Scientist: The target is a bacterial STAS/SEC14 domain-containing protein.

Target sequence: MPVVQVNAELSFDQLVKAVAQLPQSEFKKFLLTVDRIHPLHEEHRLSSRESELLLRINQGIPLSVQQRYDVLIEKRDARTLTPEEYQELLDLTDQVELLDAKRMENIMELARLREQPLSIILEEFGMSPSTNA

Starting minibinder: EKKEIKEEFLYLFDFLLDQLKSLPEDGNGPFVWEEPEEEFKELFEDNEELAAIFQFLFGILYRRFQVVKYNDEDNEKVKFPKKPFRYLLEKIQ

The predicted pose of the binder on its target:
């Protein structure tokens, strides 16, 4: 497939405005890509490690999994699940549990990196029942 | 050497699971959370990470129970989540 290259002059301000308009998922992708291409000094790389952990923690469950899970949960609440849909919900629940364990691992590492009590980091990410859901 | 899950954690989980199964379906009935026996409190030995892992796994158990609560056969099968627990235990060193 040909790539059409357009000669365009972008000021720094124009670039910043364009990046600021990205959807959150694309913005996170942009930041990770830039850090990979143009890594900072070692002291800034420690800050980059914290940024990487934050992105992983906030990445969450794949959107397709979450969407299907939510549909099946609505059917469970309405008690309209077929036996096949119930089995699918069990399988998705298994996947979510493992992803949550990996998320917990990243949260534990973040707490160690920041030298903060784990409970404070858990609260920050809404691991209490009624906050930040 | 492999890290083994202490039998006391499995027993404590079963104790808490039984209380979870006693929760009112609509959340409006009376429910009194019973504290575990004093000997179970010693399991955590002031280890904040271990206590947090246990609390996190209880949350997973709660979610699993909510998923299966209307299926009588499966709510009887809700068990201690050994796989996630062993995974996290290997990370607290």
């Amino acid at each position: 497939m040909p790539v059409v290259q357009v000669n365009a002059e972008l000021s720094f301000d124009q670039l910043v405005k364009a990046v600021a308009q990205l959807p959150q998922s694309e913005f996170k992708k942009f930041l990770l890509t830039v850090d990979r291409i143009h890594p900072l000094h070692e002291e800034h790389r420690l800050s980059s490690r914290e940024s990487e952990l934050l992105l992983r923690i906030n990445q969450g469950i794949p959107l397709s999994v979450q969407q299907r899970y939510d549909v099946l949960i609505e059917k469970r609440d309405a008690r309209t699940l077929t036996p096949e849909e119930y089995q699918e919900l069990l399988d998705l629940t298994d996947q979510v549990e493992l992803l949550d364990a990996k998320r917990m691992e990243n949260i534990m590492e973040l707490a160690r990196l920041r030298e903060q009590p784990l409970s404070i980091i858990l609260e920050e990410f809404g691991m209490s029942p009624s906050t930040n859901a | 050497e492999k890290k083994e899950i202490k039998e006391e954690f499995l027993y404590l989980f079963d104790f808490l699971l039984d209380q979870l199964k006693s929760l009112p379906e609509d959340g409006n009935g009376p429910f009194v959370w019973e504290e575990p026996e004093e000997e179970f409190k010693e399991l955590f030995e002031d280890n904040e990470e271990l206590a947090a892992i246990f609390q996190f796994l209880f949350g997973i158990l709660y979610r699993r129970f909510q998923v299966v609560k209307y299926n009588d056969e499966d709510n009887e099968k809700v068990k201690f989540p050994k796989k996630p627990f062993r995974y996290l235990l290997e990370k607290i060193q």

The structures and binding effects we discuss are inferred by computation, not observed.

What does V68Y do? The binder's V68, in helix 2, only grazes the target's Y86 and L90.

Colleague: That mutant is predicted to bind more tightly and becomes the template. Y68 rests against L90, probably because the ring spans a gap that valine cannot. The binder's Y70 also gains packing and a backbone hydrogen bond with target L81.

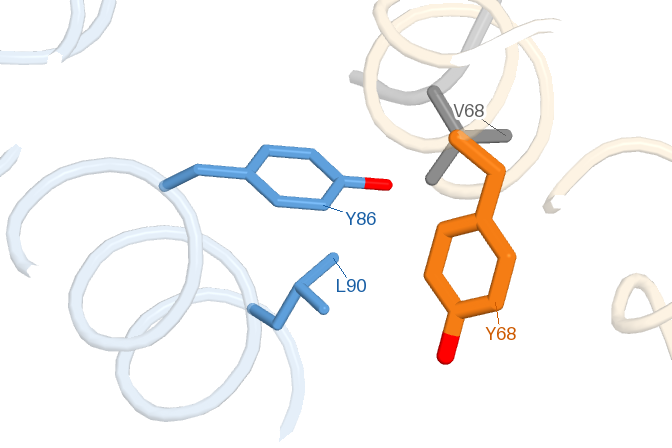
Binder substitution V68Y beside target Y86 and L90, with the old side chain gray, the new one orange and target residues blue. Each close-up shows one of several predicted models, with close polar atoms joined by dashes; the text goes by what most predictions agree on, which may be fewer bonds.

Scientist: What about K91M? Binder K91, in helix 4, forms a salt bridge with target E105 and a backbone hydrogen bond to R112.

Colleague: It is predicted to be very damaging. Methionine keeps the backbone bond and touches E105 and M108, but the salt bridge goes, and binder Y87 and L88 lose some packing. The added hydrophobic contact apparently cannot replace the charge pair.

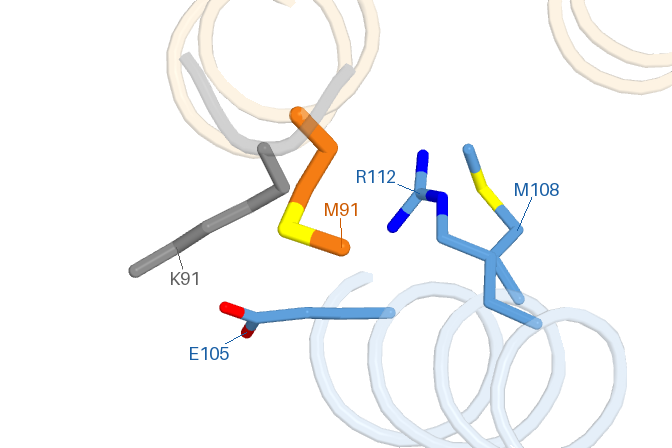
K91M with target E105, M108 and R112.

Scientist: Binder V67 in helix 2 sits against target L89. How does V67A fare?

Colleague: Weaker binding is predicted. Alanine only brushes the surrounding surface, and binder Y70 loses its hold on target L81 and Y86. Valine's bulk may help seat this end of the helix.

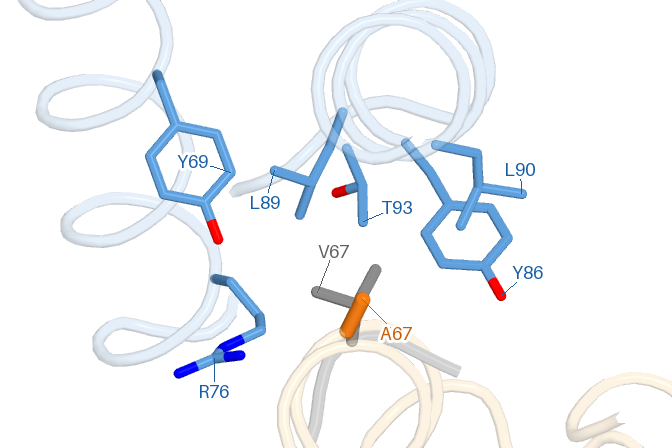
V67A among target residues including Y86, L89, L90 and T93.

Scientist: Suppose we combine V32D, F56L and Y70Q. The binder's loop residue V32 touches target N132. In helix 2, F56 meets target D100, A101 and M127, while Y70 lies against R76, R79, L81 and Y86.

Colleague: Together they are predicted to be damaging. D32 has no lasting contact, L56 trades M127 for M104, and Q70 holds only R76, hydrogen bonding to its backbone. Losing aromatic surface is a plausible cause, but no single substitution can be blamed.

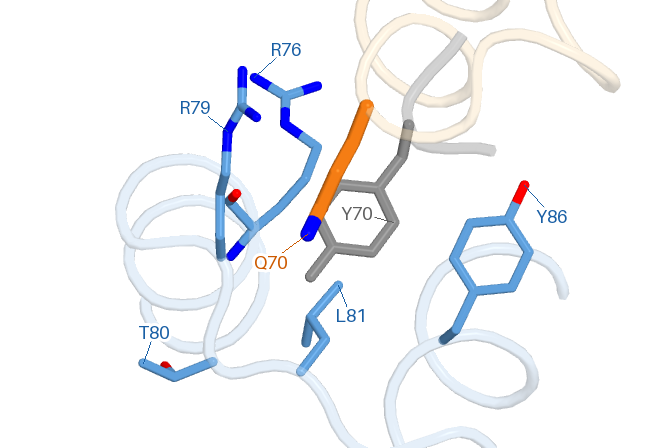
Y70Q with target R76, R79, T80, L81 and Y86.

Scientist: And Q55K, where the binder's helix 2 touches target P129?

Colleague: It is predicted to be tolerated, with essentially no change, so the template stays. Lysine leans on target M127 instead, suggesting that either long polar side chain can serve.

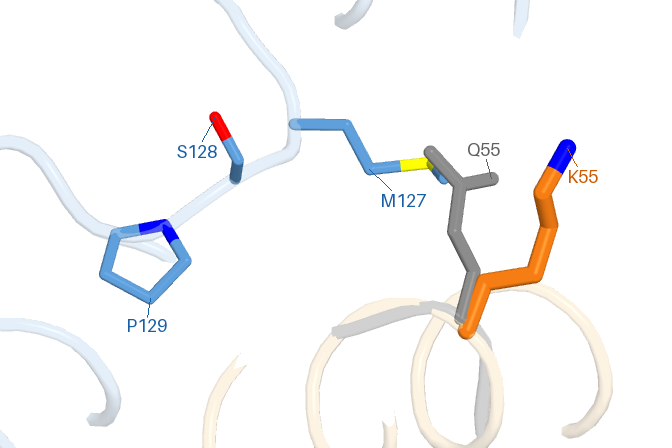
Q55K near target M127, S128 and P129.

Scientist: The binder's C-terminal Q93 rests on target R112. What happens with Q93Y?

Colleague: The mutant is predicted to bind more weakly. Tyrosine makes no stable contact with the target, so the loss of glutamine's contact may be the cost.

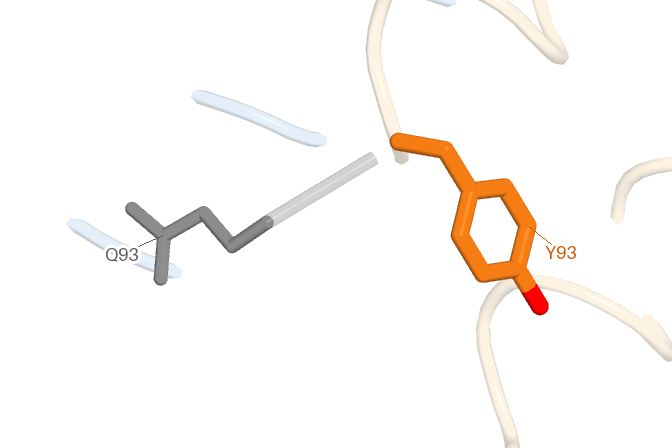
Q93Y, with the old binder laid onto the new pose and no target residue close enough to draw.

Scientist: Take E49Q. Binder E49, in helix 2, lies against target M108 and L118 and forms a salt bridge with R112.

Colleague: Predicted binding is much weaker. Q49 hardly reaches R112 or L118. Glutamine is nearly glutamate's size but neutral, which points to the negative charge as the important feature.

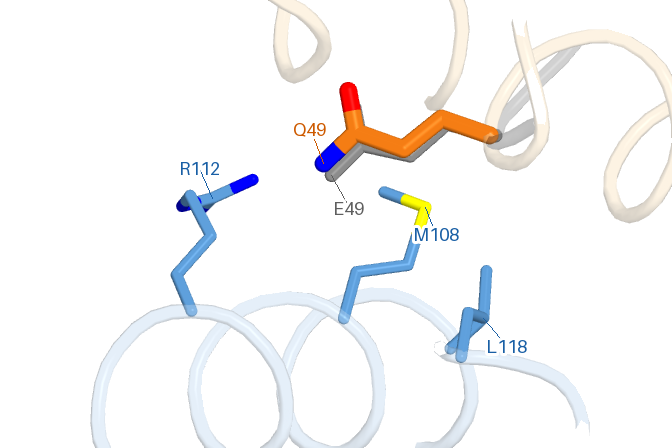
E49Q with target M108, R112 and L118.

Scientist: How about N71M, Y87F and L88N together? Binder N71, in a loop, touches target Y86. In helix 4, Y87 contacts target A101 and K102 and hydrogen bonds to E105, while L88 meets A101, M104 and E105.

Colleague: That combination is predicted to be severely damaging, and no reliable bound arrangement emerges. Phenylalanine lacks the hydroxyl and asparagine is polar where leucine was hydrophobic, but their effects cannot be separated from each other or from N71M.

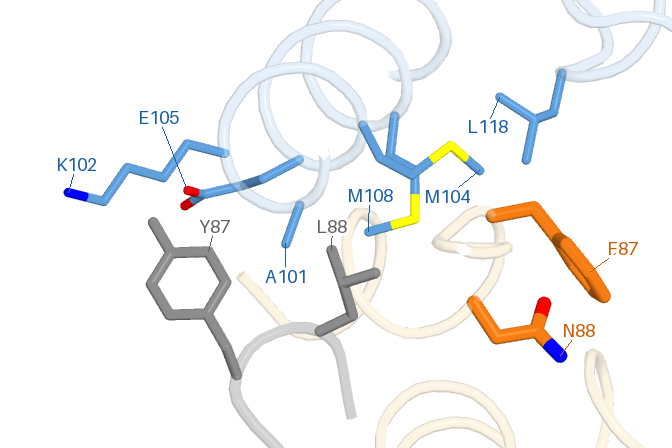
Y87F and L88N, laid onto the earlier design's pose, near target residues including A101, M104 and E105.

Scientist: Consider E48R, I60M and Q93H. In helix 2, binder E48 hydrogen bonds to the backbone of target L118 and S119, and I60 touches target E97. Q93 has its contact with R112.

Colleague: This mutant is predicted to bind more weakly. R48 finds no steady partner, M60 still touches E97, and H93 only skims R112. Arginine's side chain cannot accept hydrogen bonds from backbone amides as glutamate's can, which may contribute.

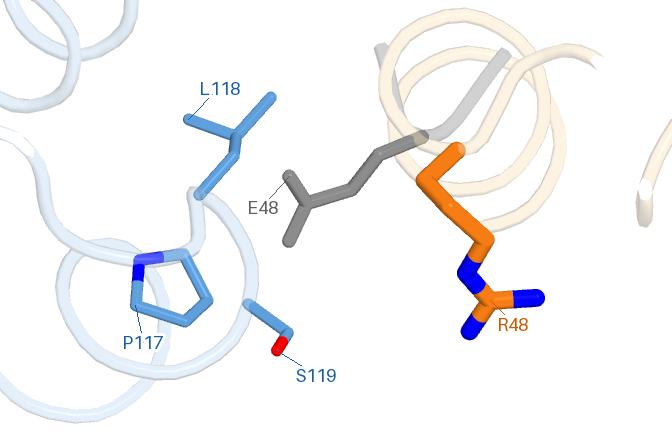
E48R beside target P117, L118 and S119.

Scientist: What if E49, the binder's partner for target R112, changes through E49M?

Colleague: The prediction is for far weaker binding, with no trustworthy placement on the target. Methionine might suit nearby M108 and L118, but like glutamine it has no charge to offer R112.

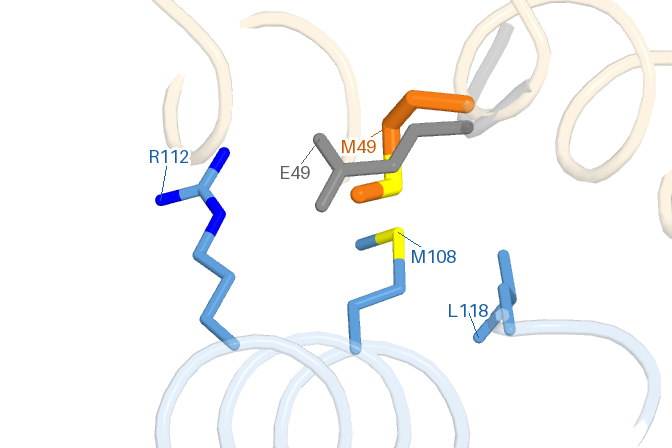
E49M with target M108, R112 and L118.

Scientist: Binder K83 sits in a loop and just brushes target L98. What does K83F give?

Colleague: It is predicted to be highly damaging, leaving the binding mode uncertain. Such a faint original contact does not explain so large an effect.

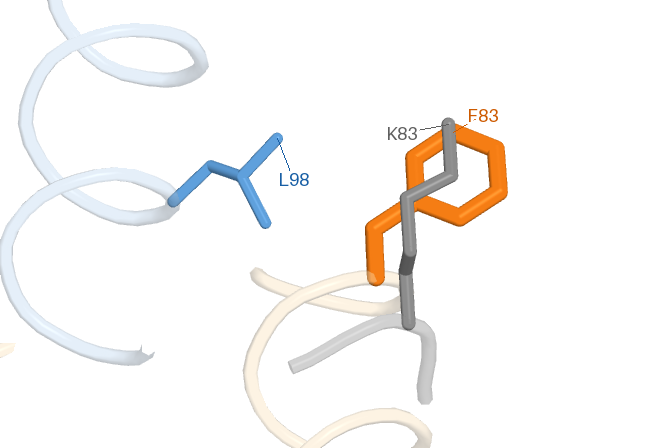
K83F near target L98.

Scientist: Then F31A, E49K and R64V? The binder's loop residue F31 has no regular target contact, E49 pairs with target R112, and R64 in helix 2 pairs with target E97.

Colleague: Much weaker binding is predicted, without a dependable model of the complex. Neither salt bridge can form, and lysine would presumably repel R112. That fits the other substitutions at 49, though F31A and R64V may share the blame.

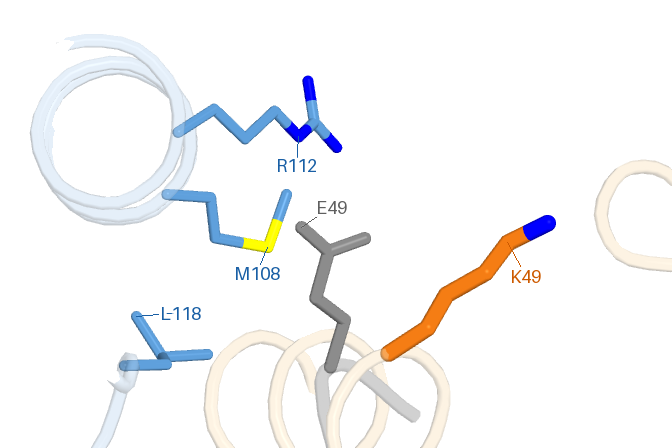
E49K, laid onto the earlier design's pose, with target M108, R112 and L118.

Scientist: What about Y70E alone? Binder Y70 lies against target R76, R79, L81 and Y86, and hydrogen bonds to the L81 backbone.

Colleague: It is predicted to bind more weakly. Glutamate forms a salt bridge with R79 but gives up the tyrosine's contacts, and binder D74 stops packing against target Y86. As with glutamine here, a smaller polar group seems a poor replacement for the ring.

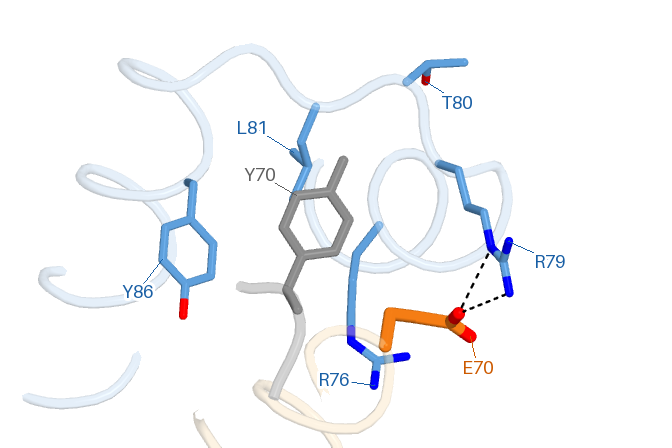
Y70E with target R76, R79, T80, L81 and Y86.

Scientist: And E49V, I53L and P84L? Binder E49 pairs with target R112, I53 in helix 2 touches M108, and the loop residue P84 grazes E97 and A101.

Colleague: The set is predicted to be damaging. L84 gains packing on A101, but V49 and L53 make only glancing contacts, and binder L88 loses target M104 and E105. The missing salt bridge probably matters again, though the contacts do not explain why the penalty is milder than for E49Q.

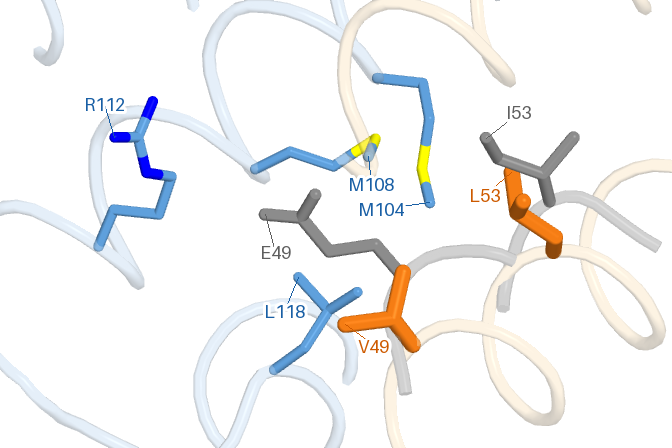
E49V and I53L with target M104, M108, R112 and L118.

Scientist: How do N71I, K83R and I92L fare? Binder N71 touches target Y86, K83 brushes L98, and I92 in helix 4 brushes R112.

Colleague: This mutant is predicted to bind far more weakly, and its position on the target is unresolved. Both mutants with a hydrophobic residue at 71 do badly, as do both that replace K83, but the cause here is not isolated.

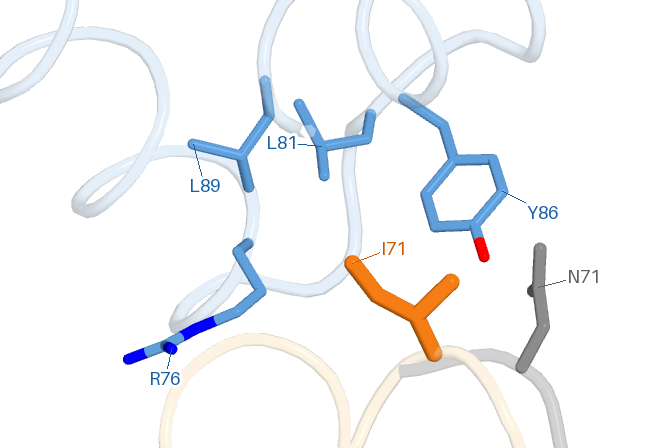
N71I near target R76, L81, Y86 and L89.

Scientist: What about D26E, Q66K and Y87R? The binder's loop residue D26 has no steady contact, Q66 in helix 2 makes a backbone hydrogen bond to target R76, and Y87 lies on A101, K102 and E105, hydrogen bonding to the last.

Colleague: The combination is predicted to be strongly advantageous and becomes the template. R87 forms a salt bridge with E105, while E26 remains unengaged and K66 sits near the like-charged R76. Binder I53 gains target L118 and I60 gains D100, while E48 exchanges its L118 contacts for another hydrogen bond to S119, and E49 loses M108. The new charge pair is a plausible reason for the gain, but Y87R never appears alone.

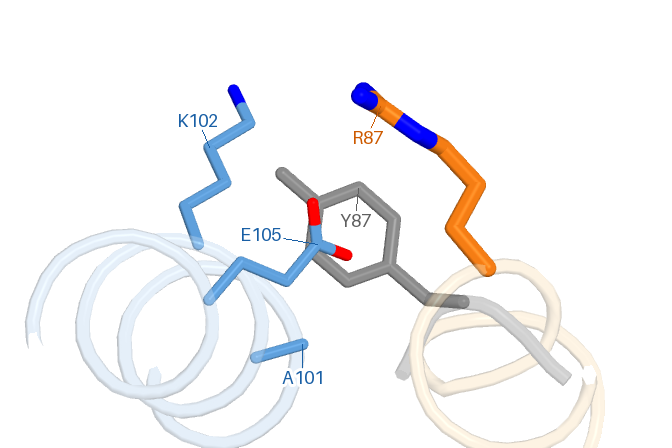
Y87R with target A101, K102 and E105.

Scientist: Which design comes out best overall?

Colleague: That one, carrying V68Y, D26E, Q66K and Y87R. It is predicted to bind much more tightly than the starting design, with a confidently modelled interface.

Final sequence: EKKEIKEEFLYLFDFLLDQLKSLPEEGNGPFVWEEPEEEFKELFEDNEELAAIFQFLFGILYRRFKVYKYNDEDNEKVKFPKKPFRRLLEKIQ

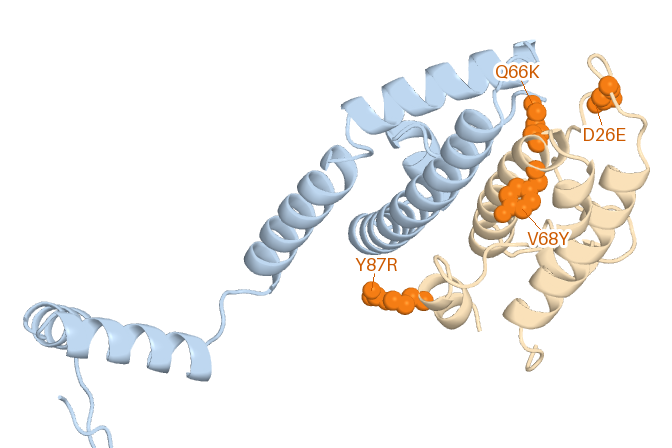
The whole final complex, with the target pale blue, the binder pale orange and side chains that differ from the start as orange spheres.

Scientist: So what does this target want from a binder?

Colleague: The predictions favor nonpolar packing along helix 2, supported by complementary charges. At one end, binder V67 and Y68 cover target L89 and L90, and Y70 spreads its ring across R76, R79, L81 and Y86. Further along, binder A52, I53, F56 and L88 meet the hydrophobic surface of target M104, M108, L118 and M127.

Positive side chains suit the target's acidic stripe: binder R63 faces D100, R64 faces D94 and E97, and R87 faces E105. Glutamate at binder 48 suits target S119. The single substitutions also favor keeping E49 and K91, although neither is among the final model's main contacts.

The predictions argue against neutralizing 49 or 91, shrinking 67, swapping the ring at 70 for a smaller polar group, or putting an aromatic residue at 83 or 93. Hydrophobic residues at 71 are suspect, on evidence from combinations only.